Side-chain changes in a minibinder against a Microvirga DUF6894 protein

The target is a DUF6894 domain-containing protein from Microvirga, and the sequence shown may be one domain of it. Its binding site consists of a helix, a neighbouring strand and the adjoining loops.

Target sequence: MPRFYLDLFLGSQSNLDEEGHEIGSLRAVEIEALRTAGELARDRLFTMREANAEDIRVEVKDEHRRPILTVTISIRVDRSGQRS

Starting minibinder, 70 residues: MIKEILLEIMKDAIKEQIKEGFDAIITLKRIDKGEDENGDEEVEEITITVDLKKGKWKVEEKKTKIKKNN

Predicted structure:
């Protein structure tokens, strides 16, 4: 059974996956990494209240802890909301 | 597909920014696949550029394979 590790990098913070996940294929793990990265980016965007830029990175490692896939999402919010 | 999943995830957050009446530009840069066993590097880039003030969504998808040794 394939086991993959998904490490999360949000700005200067990281969360290393120590237990891993049993995922049936590379395609399935690609989707899972994308969903994880996208949900982190979505959550960050919900809380951003000023012009800012954030990078979110999810790194997938195989059972030997070798990187095999990286999803990087960069969000930039421009709140040029001067209302007049 | 990957671009559809990204759009689905990001749409809710984009809609909330529209409700607040602000411009938001969200750029998703890339999905980088590492080297395979042959040393080939596969890079998929999905760029989602959303300019809410102009009411235009632009999604560009690019796939690049970088072969080691040519």
């Amino acid at each position: 059974m394939p086991r993959f590790y998904l490490d999360l990098f949000l700005g200067s913070q990281s969360n290393l996956d120590e237990e891993g996940h049993e995922i049936g294929s590379l395609r399935a793990v690609e989707i899972e990494a994308l969903r994880t990265a996208g949900e982190l980016a979505r959550d960050r965007l919900f809380t951003m209240r000023e012009a800012n830029a954030e990078d979110i990175r999810v790194e997938v490692k195989d059972e030997h802890r070798r990187p095999i896939l990286t999803v990087t999402i960069s969000i930039r919010v421009d709140r040029s909301g001067q209302r007049s | 597909m990957i671009k559809e999943i990204l759009l689905e995830i990001m749409k809710d957050a984009i809609k909330e920014q529209i409700k607040e009446g602000f411009d938001a530009i969200i750029t998703l840069k890339r999905i980088d696949k590492g080297e395979d066993e042959n040393g080939d590097e596969e890079v998929e880039e999905i760029t989602i550029t959303v300019d809410l003030k102009k009411g235009k969504w632009k999604v560009e998808e690019k796939k690049t394979k970088i072969k080691k040794n040519n």

The binder lays its first helix against the target's helix and pairs its first strand with the target's strand. All structures and binding outcomes here are computed, not measured. Each trial changes the current lead, the best design so far, and is compared with it.

1. Will Asp32Thr let the binder engage the target more strongly? Result: Yes, far more strongly, by prediction. On the binder's first strand, Asp32 only grazes target Leu69, and threonine grazes both Ile68 and Leu69. Elsewhere, binder Met1 gains contact with target Ile31, and binder Ala24 with target Val77. Since threonine touches so little, the benefit may come from removing a charge beside hydrophobic residues and supplying a residue that suits a strand. This variant becomes the current lead.

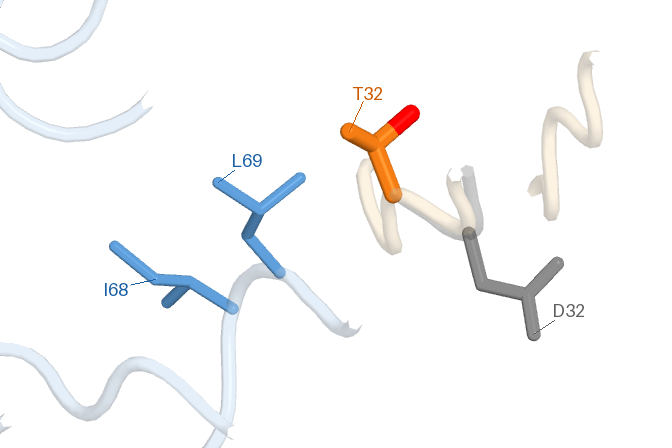
Asp32Thr beside target Ile68 and Leu69, with the old side chain gray, the new one orange and target residues blue. In every panel, a dashed line is a polar contact in that particular model; the text follows the consensus of the predictions, so the two can differ.

2. Does the Ile5Trp + Ile26Leu variant bind less well than the current lead? Result: Yes, it is predicted to bind less well. In the binder's helix, Trp5 keeps target Leu34 and adds Arg35, but binder Ile9 loses target Arg35 and Glu39. In the strand, Ile26 brushes target Leu45, Ile73, Ser74 and Ile75, whereas leucine brushes only Ser74. Either change could be responsible, and neither is kept.

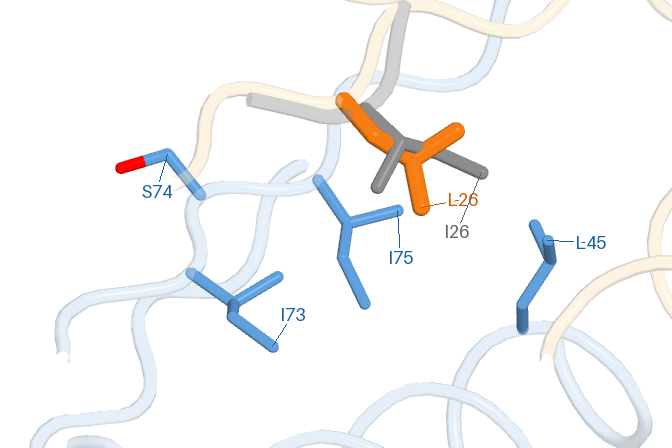
Ile26Leu with target Leu45, Ile73, Ser74 and Ile75.

3. If the current lead acquires Met10Val + Thr32Leu, which way does binding move? Result: Steeply downward, the prediction says. Binder Met10 reaches from the helix to target Ala41, Arg42 and Leu45, while the shorter valine makes no lasting contact. Binder Leu32 does settle against target Leu69, so losing methionine is the likelier cause, though it is not tested alone. Both changes are dropped.

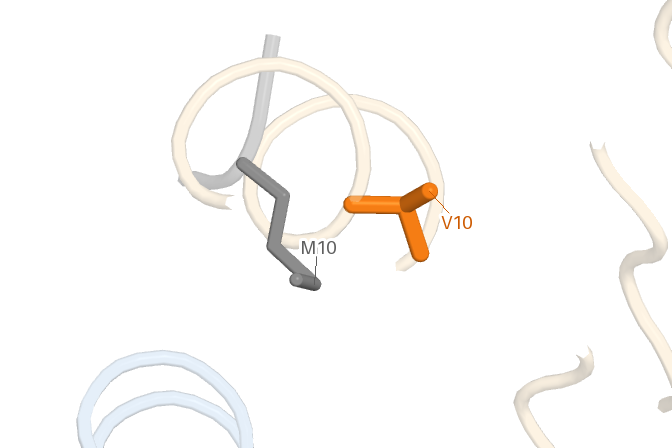
Met10Val, with the old binder laid onto the new pose.

4. Ala13Val + Thr27His: keep or toss? Result: Toss; predicted binding worsens greatly. In the current lead, helix residue Ala13 nestles against target Arg42, Leu45 and Phe46, and strand residue Thr27 pairs its backbone with target Ser74. The variant cannot be placed reliably on the target, so its contacts offer no explanation.

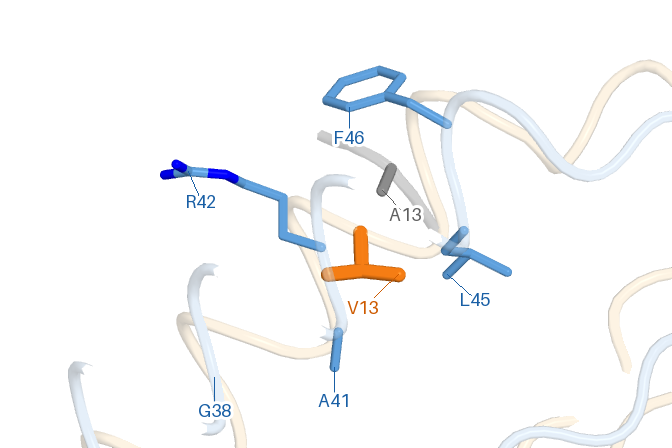
Ala13Val laid onto the earlier pose, near target Arg42, Leu45 and Phe46.

5. Will Ile25Glu strengthen the binder's hold? Result: No, the modelled hold is about as strong. Either residue at this strand position makes a backbone hydrogen bond with target Arg76. That bond needs no particular side chain, which may explain the tolerance. The current lead keeps Ile25.

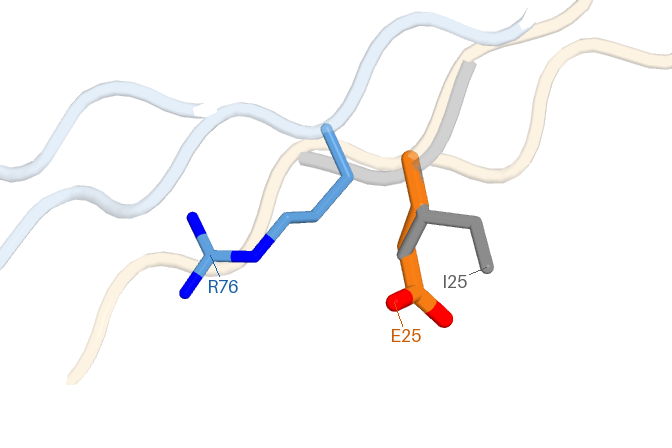
Ile25Glu beside target Arg76.

6. Does the Asp12Arg variant bind less well than the current lead? Result: Yes, far less well in the prediction. Asp12, on the binder's helix, only skims target Phe46, yet with arginine no dependable bound arrangement emerges. Direct contacts do not explain this. Perhaps a negative charge suits the approach to a target helix bearing Arg42. Asp12 stays.

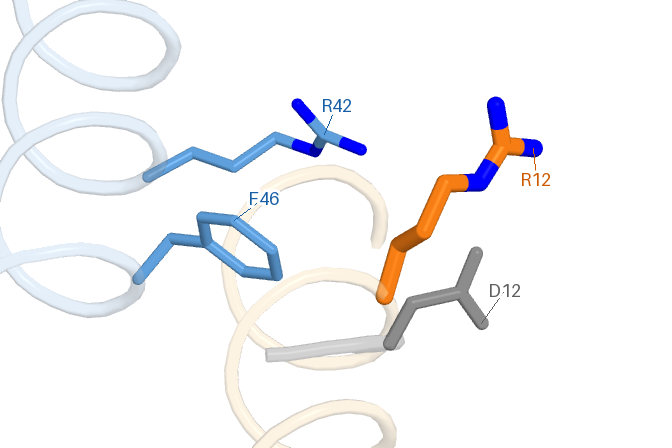
Asp12Arg with target Arg42 and Phe46.

7. Suppose the current lead takes on Gln17Lys: where does binding go? Result: Upward, as computed. Gln17, late in the binder's helix, hydrogen-bonds to the backbone of target Leu45 and Met48. Lysine keeps those bonds, adds the backbone of target Phe46 and rests against Phe46 as well as Leu45. Nearby, binder Gly21 gains hydrogen bonds to target Ser80. An amino group plausibly suits the exposed carbonyls where the target's helix ends, despite the like charge of target Arg49. Lys17 joins the current lead.

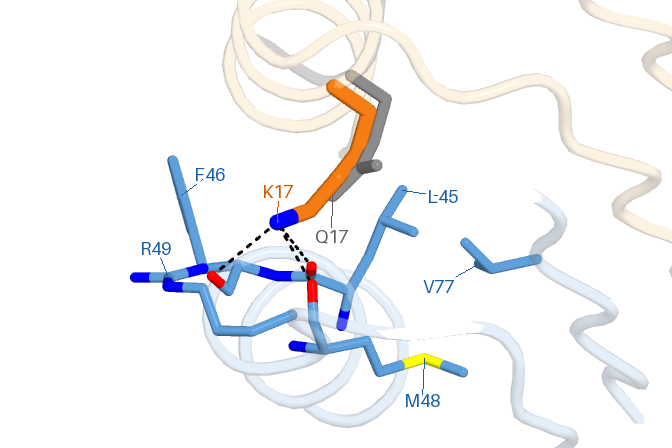
Gln17Lys among target Leu45, Phe46, Met48 and Arg49.

8. Do we keep or toss Asp12Tyr + Asp23Arg? Result: Toss; expected binding is much weaker. Binder Tyr12 remains at the fringe of target Phe46. In the strand, Arg23 gains a salt bridge with target Asp78 but gives up aspartate's hydrogen bond and packing with target Ser80. That trade may be costly, though trial 6 suggests that replacing Asp12 could be enough.

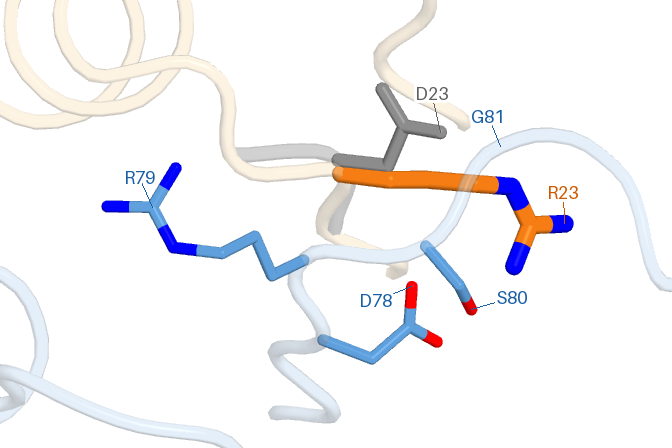
Asp23Arg with target Asp78, Arg79 and Ser80.

9. Will Ile2Leu make the binder engage more firmly? Result: No, about as firmly, by prediction. At the start of the binder's helix, isoleucine leans on target Leu34, while leucine leans on target Glu30. One contact appears to substitute for the other, and the current lead retains Ile2.

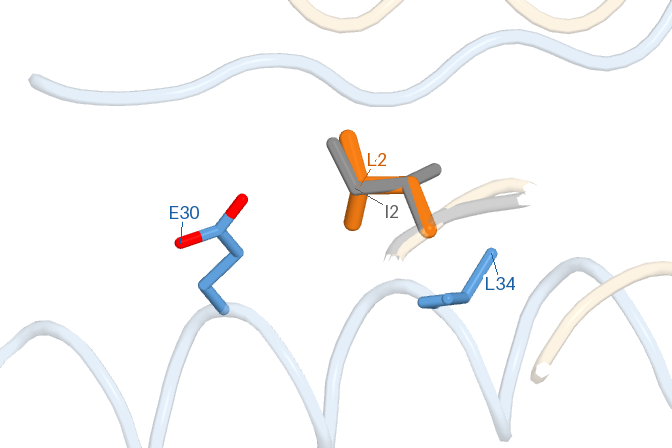
Ile2Leu with target Glu30 and Leu34.

10. Is the Ala13Gln variant a weaker binder than the current lead? Result: No, it is predicted to bind about as well. Glutamine keeps target Leu45 and Phe46 and also reaches Arg42, but binder Glu16 and Lys17 lose their contacts with target Phe46. Gains and losses may cancel. A larger residue evidently fits here, so size alone at this position is unlikely to explain trial 4. Ala13 stays.

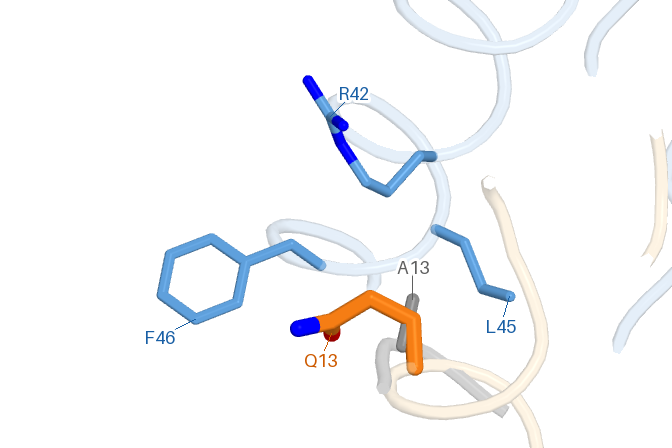
Ala13Gln against target Arg42, Leu45 and Phe46.

11. If we give the current lead Thr27Met, in which direction does binding move? Result: Downward, according to the prediction. The backbone bond to target Ser74 persists, and binder Ile26 even gains target Ile75, so the contacts do not account for the decline. Threonine branches at its beta carbon, a shape that favors strands, and methionine may support the strand less well. The change is dropped.

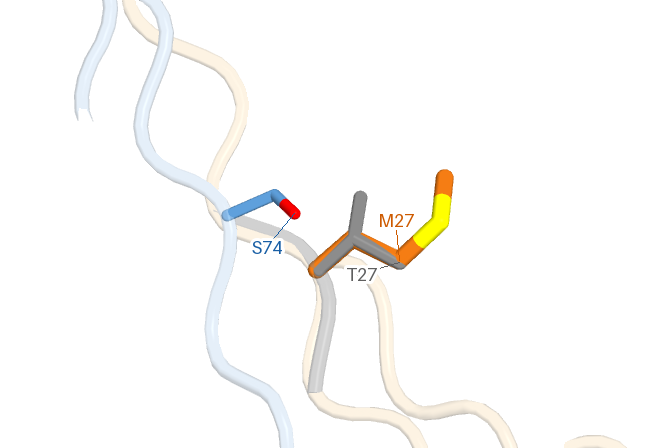
Thr27Met beside target Ser74.

12. Glu20Ala: keep or toss, as far as binding goes? Result: Toss; modelled binding worsens. Glu20, at the end of the binder's helix, forms a salt bridge with target Arg49. Alanine is short and uncharged, and merely grazes target Arg79. The missing bridge is the simplest explanation, although binder Met10, Lys17 and Ala24 also lose some packing.

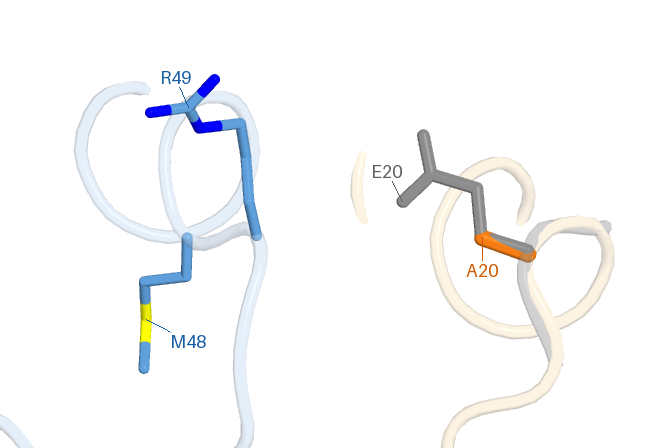
Glu20Ala with target Met48 and Arg49.

13. Will Arg30Trp tighten the binder's grip? Result: No, the predicted grip is far weaker. From the binder's strand, Arg30 forms a salt bridge with target Glu30 and lies against target Leu69. Tryptophan instead meets target Gly38 and Ile73, and the pose shifts: binder Ile25 replaces Asp23 as the backbone partner of target Asp78. Exchanging a charge pair for a bulky ring seems to pull the strands out of register. Arg30 stays.

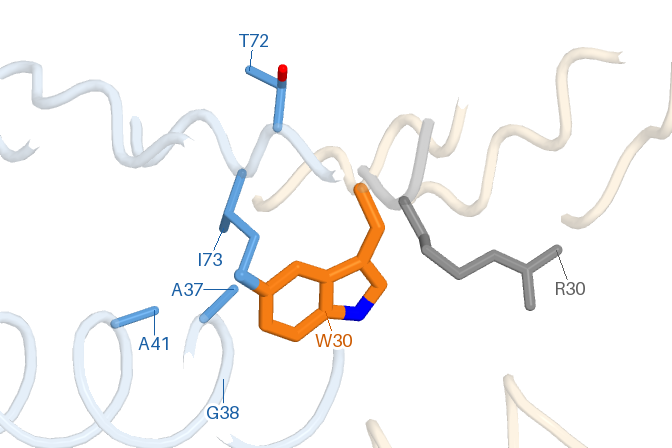
Arg30Trp with target Gly38, Ala41 and Ile73, the old binder laid onto the new pose.

14. Does Asp23Ala + Lys29Glu bind less well than the current lead? Result: Yes, much less well, as modelled. These strand positions keep their backbone bonds to target Asp78 and Thr72, respectively. However, Ala23 lacks aspartate's hydrogen bond to target Ser80, and binder Leu28 loses target Leu34 and Val71. The missing bond and the charge reversal could each contribute, and neither change is kept.

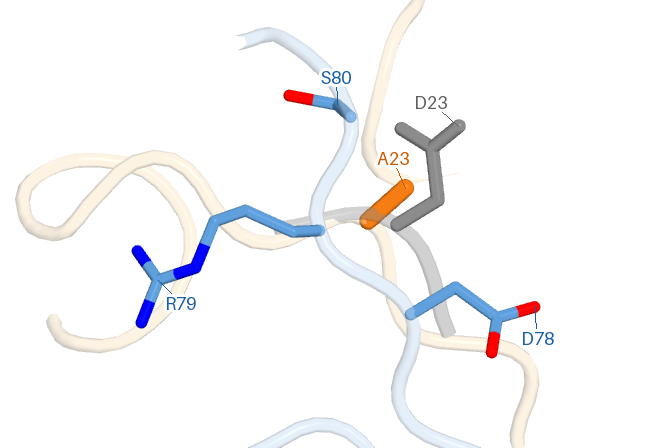
Asp23Ala with target Asp78, Arg79 and Ser80.

15. Imagine the current lead with Leu28Ile + Lys29Ile: which way does binding go? Result: Sharply downward, by prediction. Binder Leu28 sits among target Leu34, Val71 and Ile73, between helix and strand. Ile28 instead bonds to the backbone of target Ser74, previously the partner of binder Thr27. Ile29 exchanges a backbone bond with target Thr72 for contact with Ile73. The strand pairing appears to slip, and both changes are discarded.

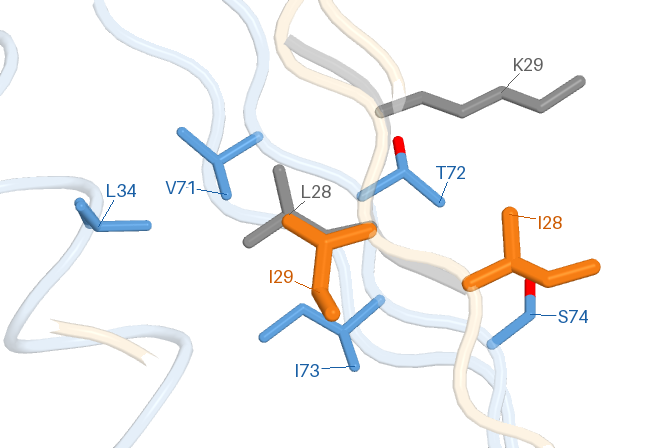
Leu28Ile + Lys29Ile with target Leu34 and Val71 through Ser74.

16. Thr27Val + Thr32Met: keep or toss? Result: Keep; predicted binding improves. Binder Val27 preserves the backbone bond with target Ser74 and is beta-branched like threonine. Where Thr32 makes only glancing contact, the longer Met32 lies against target Leu26 and Leu69. Added hydrophobic packing is a plausible reason, but neither change is isolated, and they enter the current lead together.

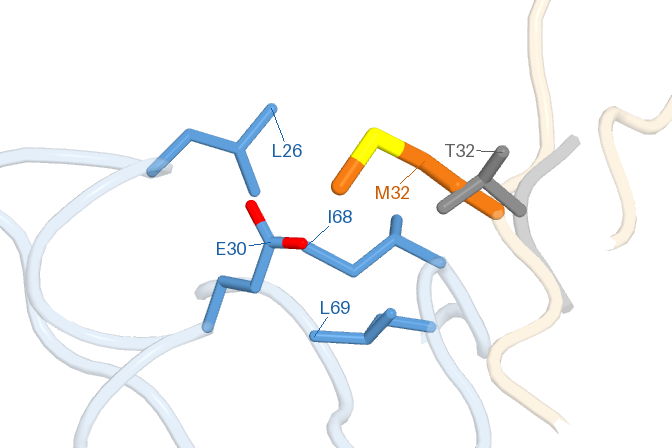
Thr32Met with target Leu26, Glu30, Ile68 and Leu69.

17. Will Asp12Ile + Glu16Lys let the binder hold the target more strongly? Result: No, far less strongly in the prediction. On the binder's helix, Ile12 still skims target Phe46 and Lys16 still rests against it, but lysine brings positive charge close to target Arg49. Repulsion may contribute, as may the removal of acidic residues facing an arginine-rich surface. The current lead is unchanged.

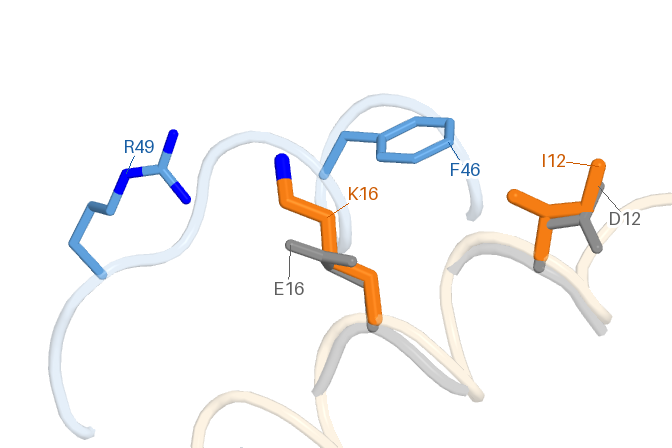
Asp12Ile + Glu16Lys with target Phe46 and Arg49.

18. Does the Glu20Pro + Phe22Glu variant bind less well than the current lead? Result: Yes, it is expected to bind far less well. Pro20 loses the salt bridge with target Arg49 and may distort the end of the binder's helix. Binder Phe22 spreads across target Arg49, Glu50, Val77, Asp78 and Arg79, whereas glutamate retains only Arg79, albeit with a salt bridge. Binder Lys17 and Gly21 also lose bonds to the target's backbone. Neither change is kept.

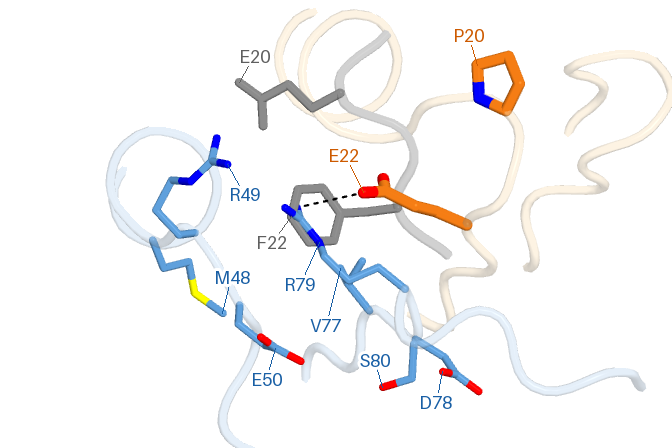
Glu20Pro + Phe22Glu with target Arg49, Glu50, Val77 and Arg79.

The best design overall carries Gln17Lys + Thr27Val + Asp32Met relative to the start. It is predicted to bind far better than the starting design, and its interface is modelled with confidence.

Final sequence: MIKEILLEIMKDAIKEKIKEGFDAIIVLKRIMKGEDENGDEEVEEITITVDLKKGKWKVEEKKTKIKKNN

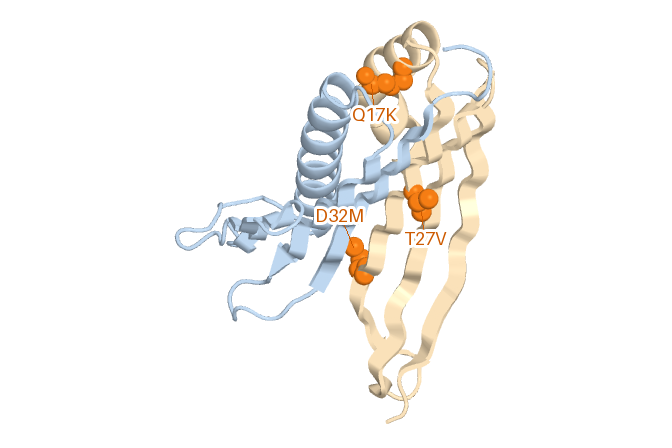
The final complex, with the target pale blue, the binder pale orange and side chains that differ from the start as orange spheres.

What, then, does this target want from a binder? The predictions favor a strand that pairs in register with the target's backbone from Ile68 to Ser80. Along that binder strand, they favor beta-branched threonine or valine at 27, leucine at 28 between the target's helix and strand, and an uncharged residue at 32, where methionine reaches target Leu26 and Leu69. They also favor lysine at binder position 17, facing the end of the target's helix, and salt bridges from binder Glu20 to target Arg49 and from binder Arg30 to target Glu30.

The predictions further support keeping the binder's long Met10, acidic Glu16, aromatic Phe22 and hydrogen-bonding Asp23, although the evidence for these, as for Leu28, comes from paired changes. Binder positions 2, 13 and 25 tolerate leucine, glutamine and glutamate, respectively, without predicted gain.

The changes to avoid, on these predictions, are replacing binder Asp12 despite its slight contact, giving up the existing salt bridges, and adding hydrophobic side chains that come with a shift in strand pairing. A new contact is worth having only when weighed against those it displaces.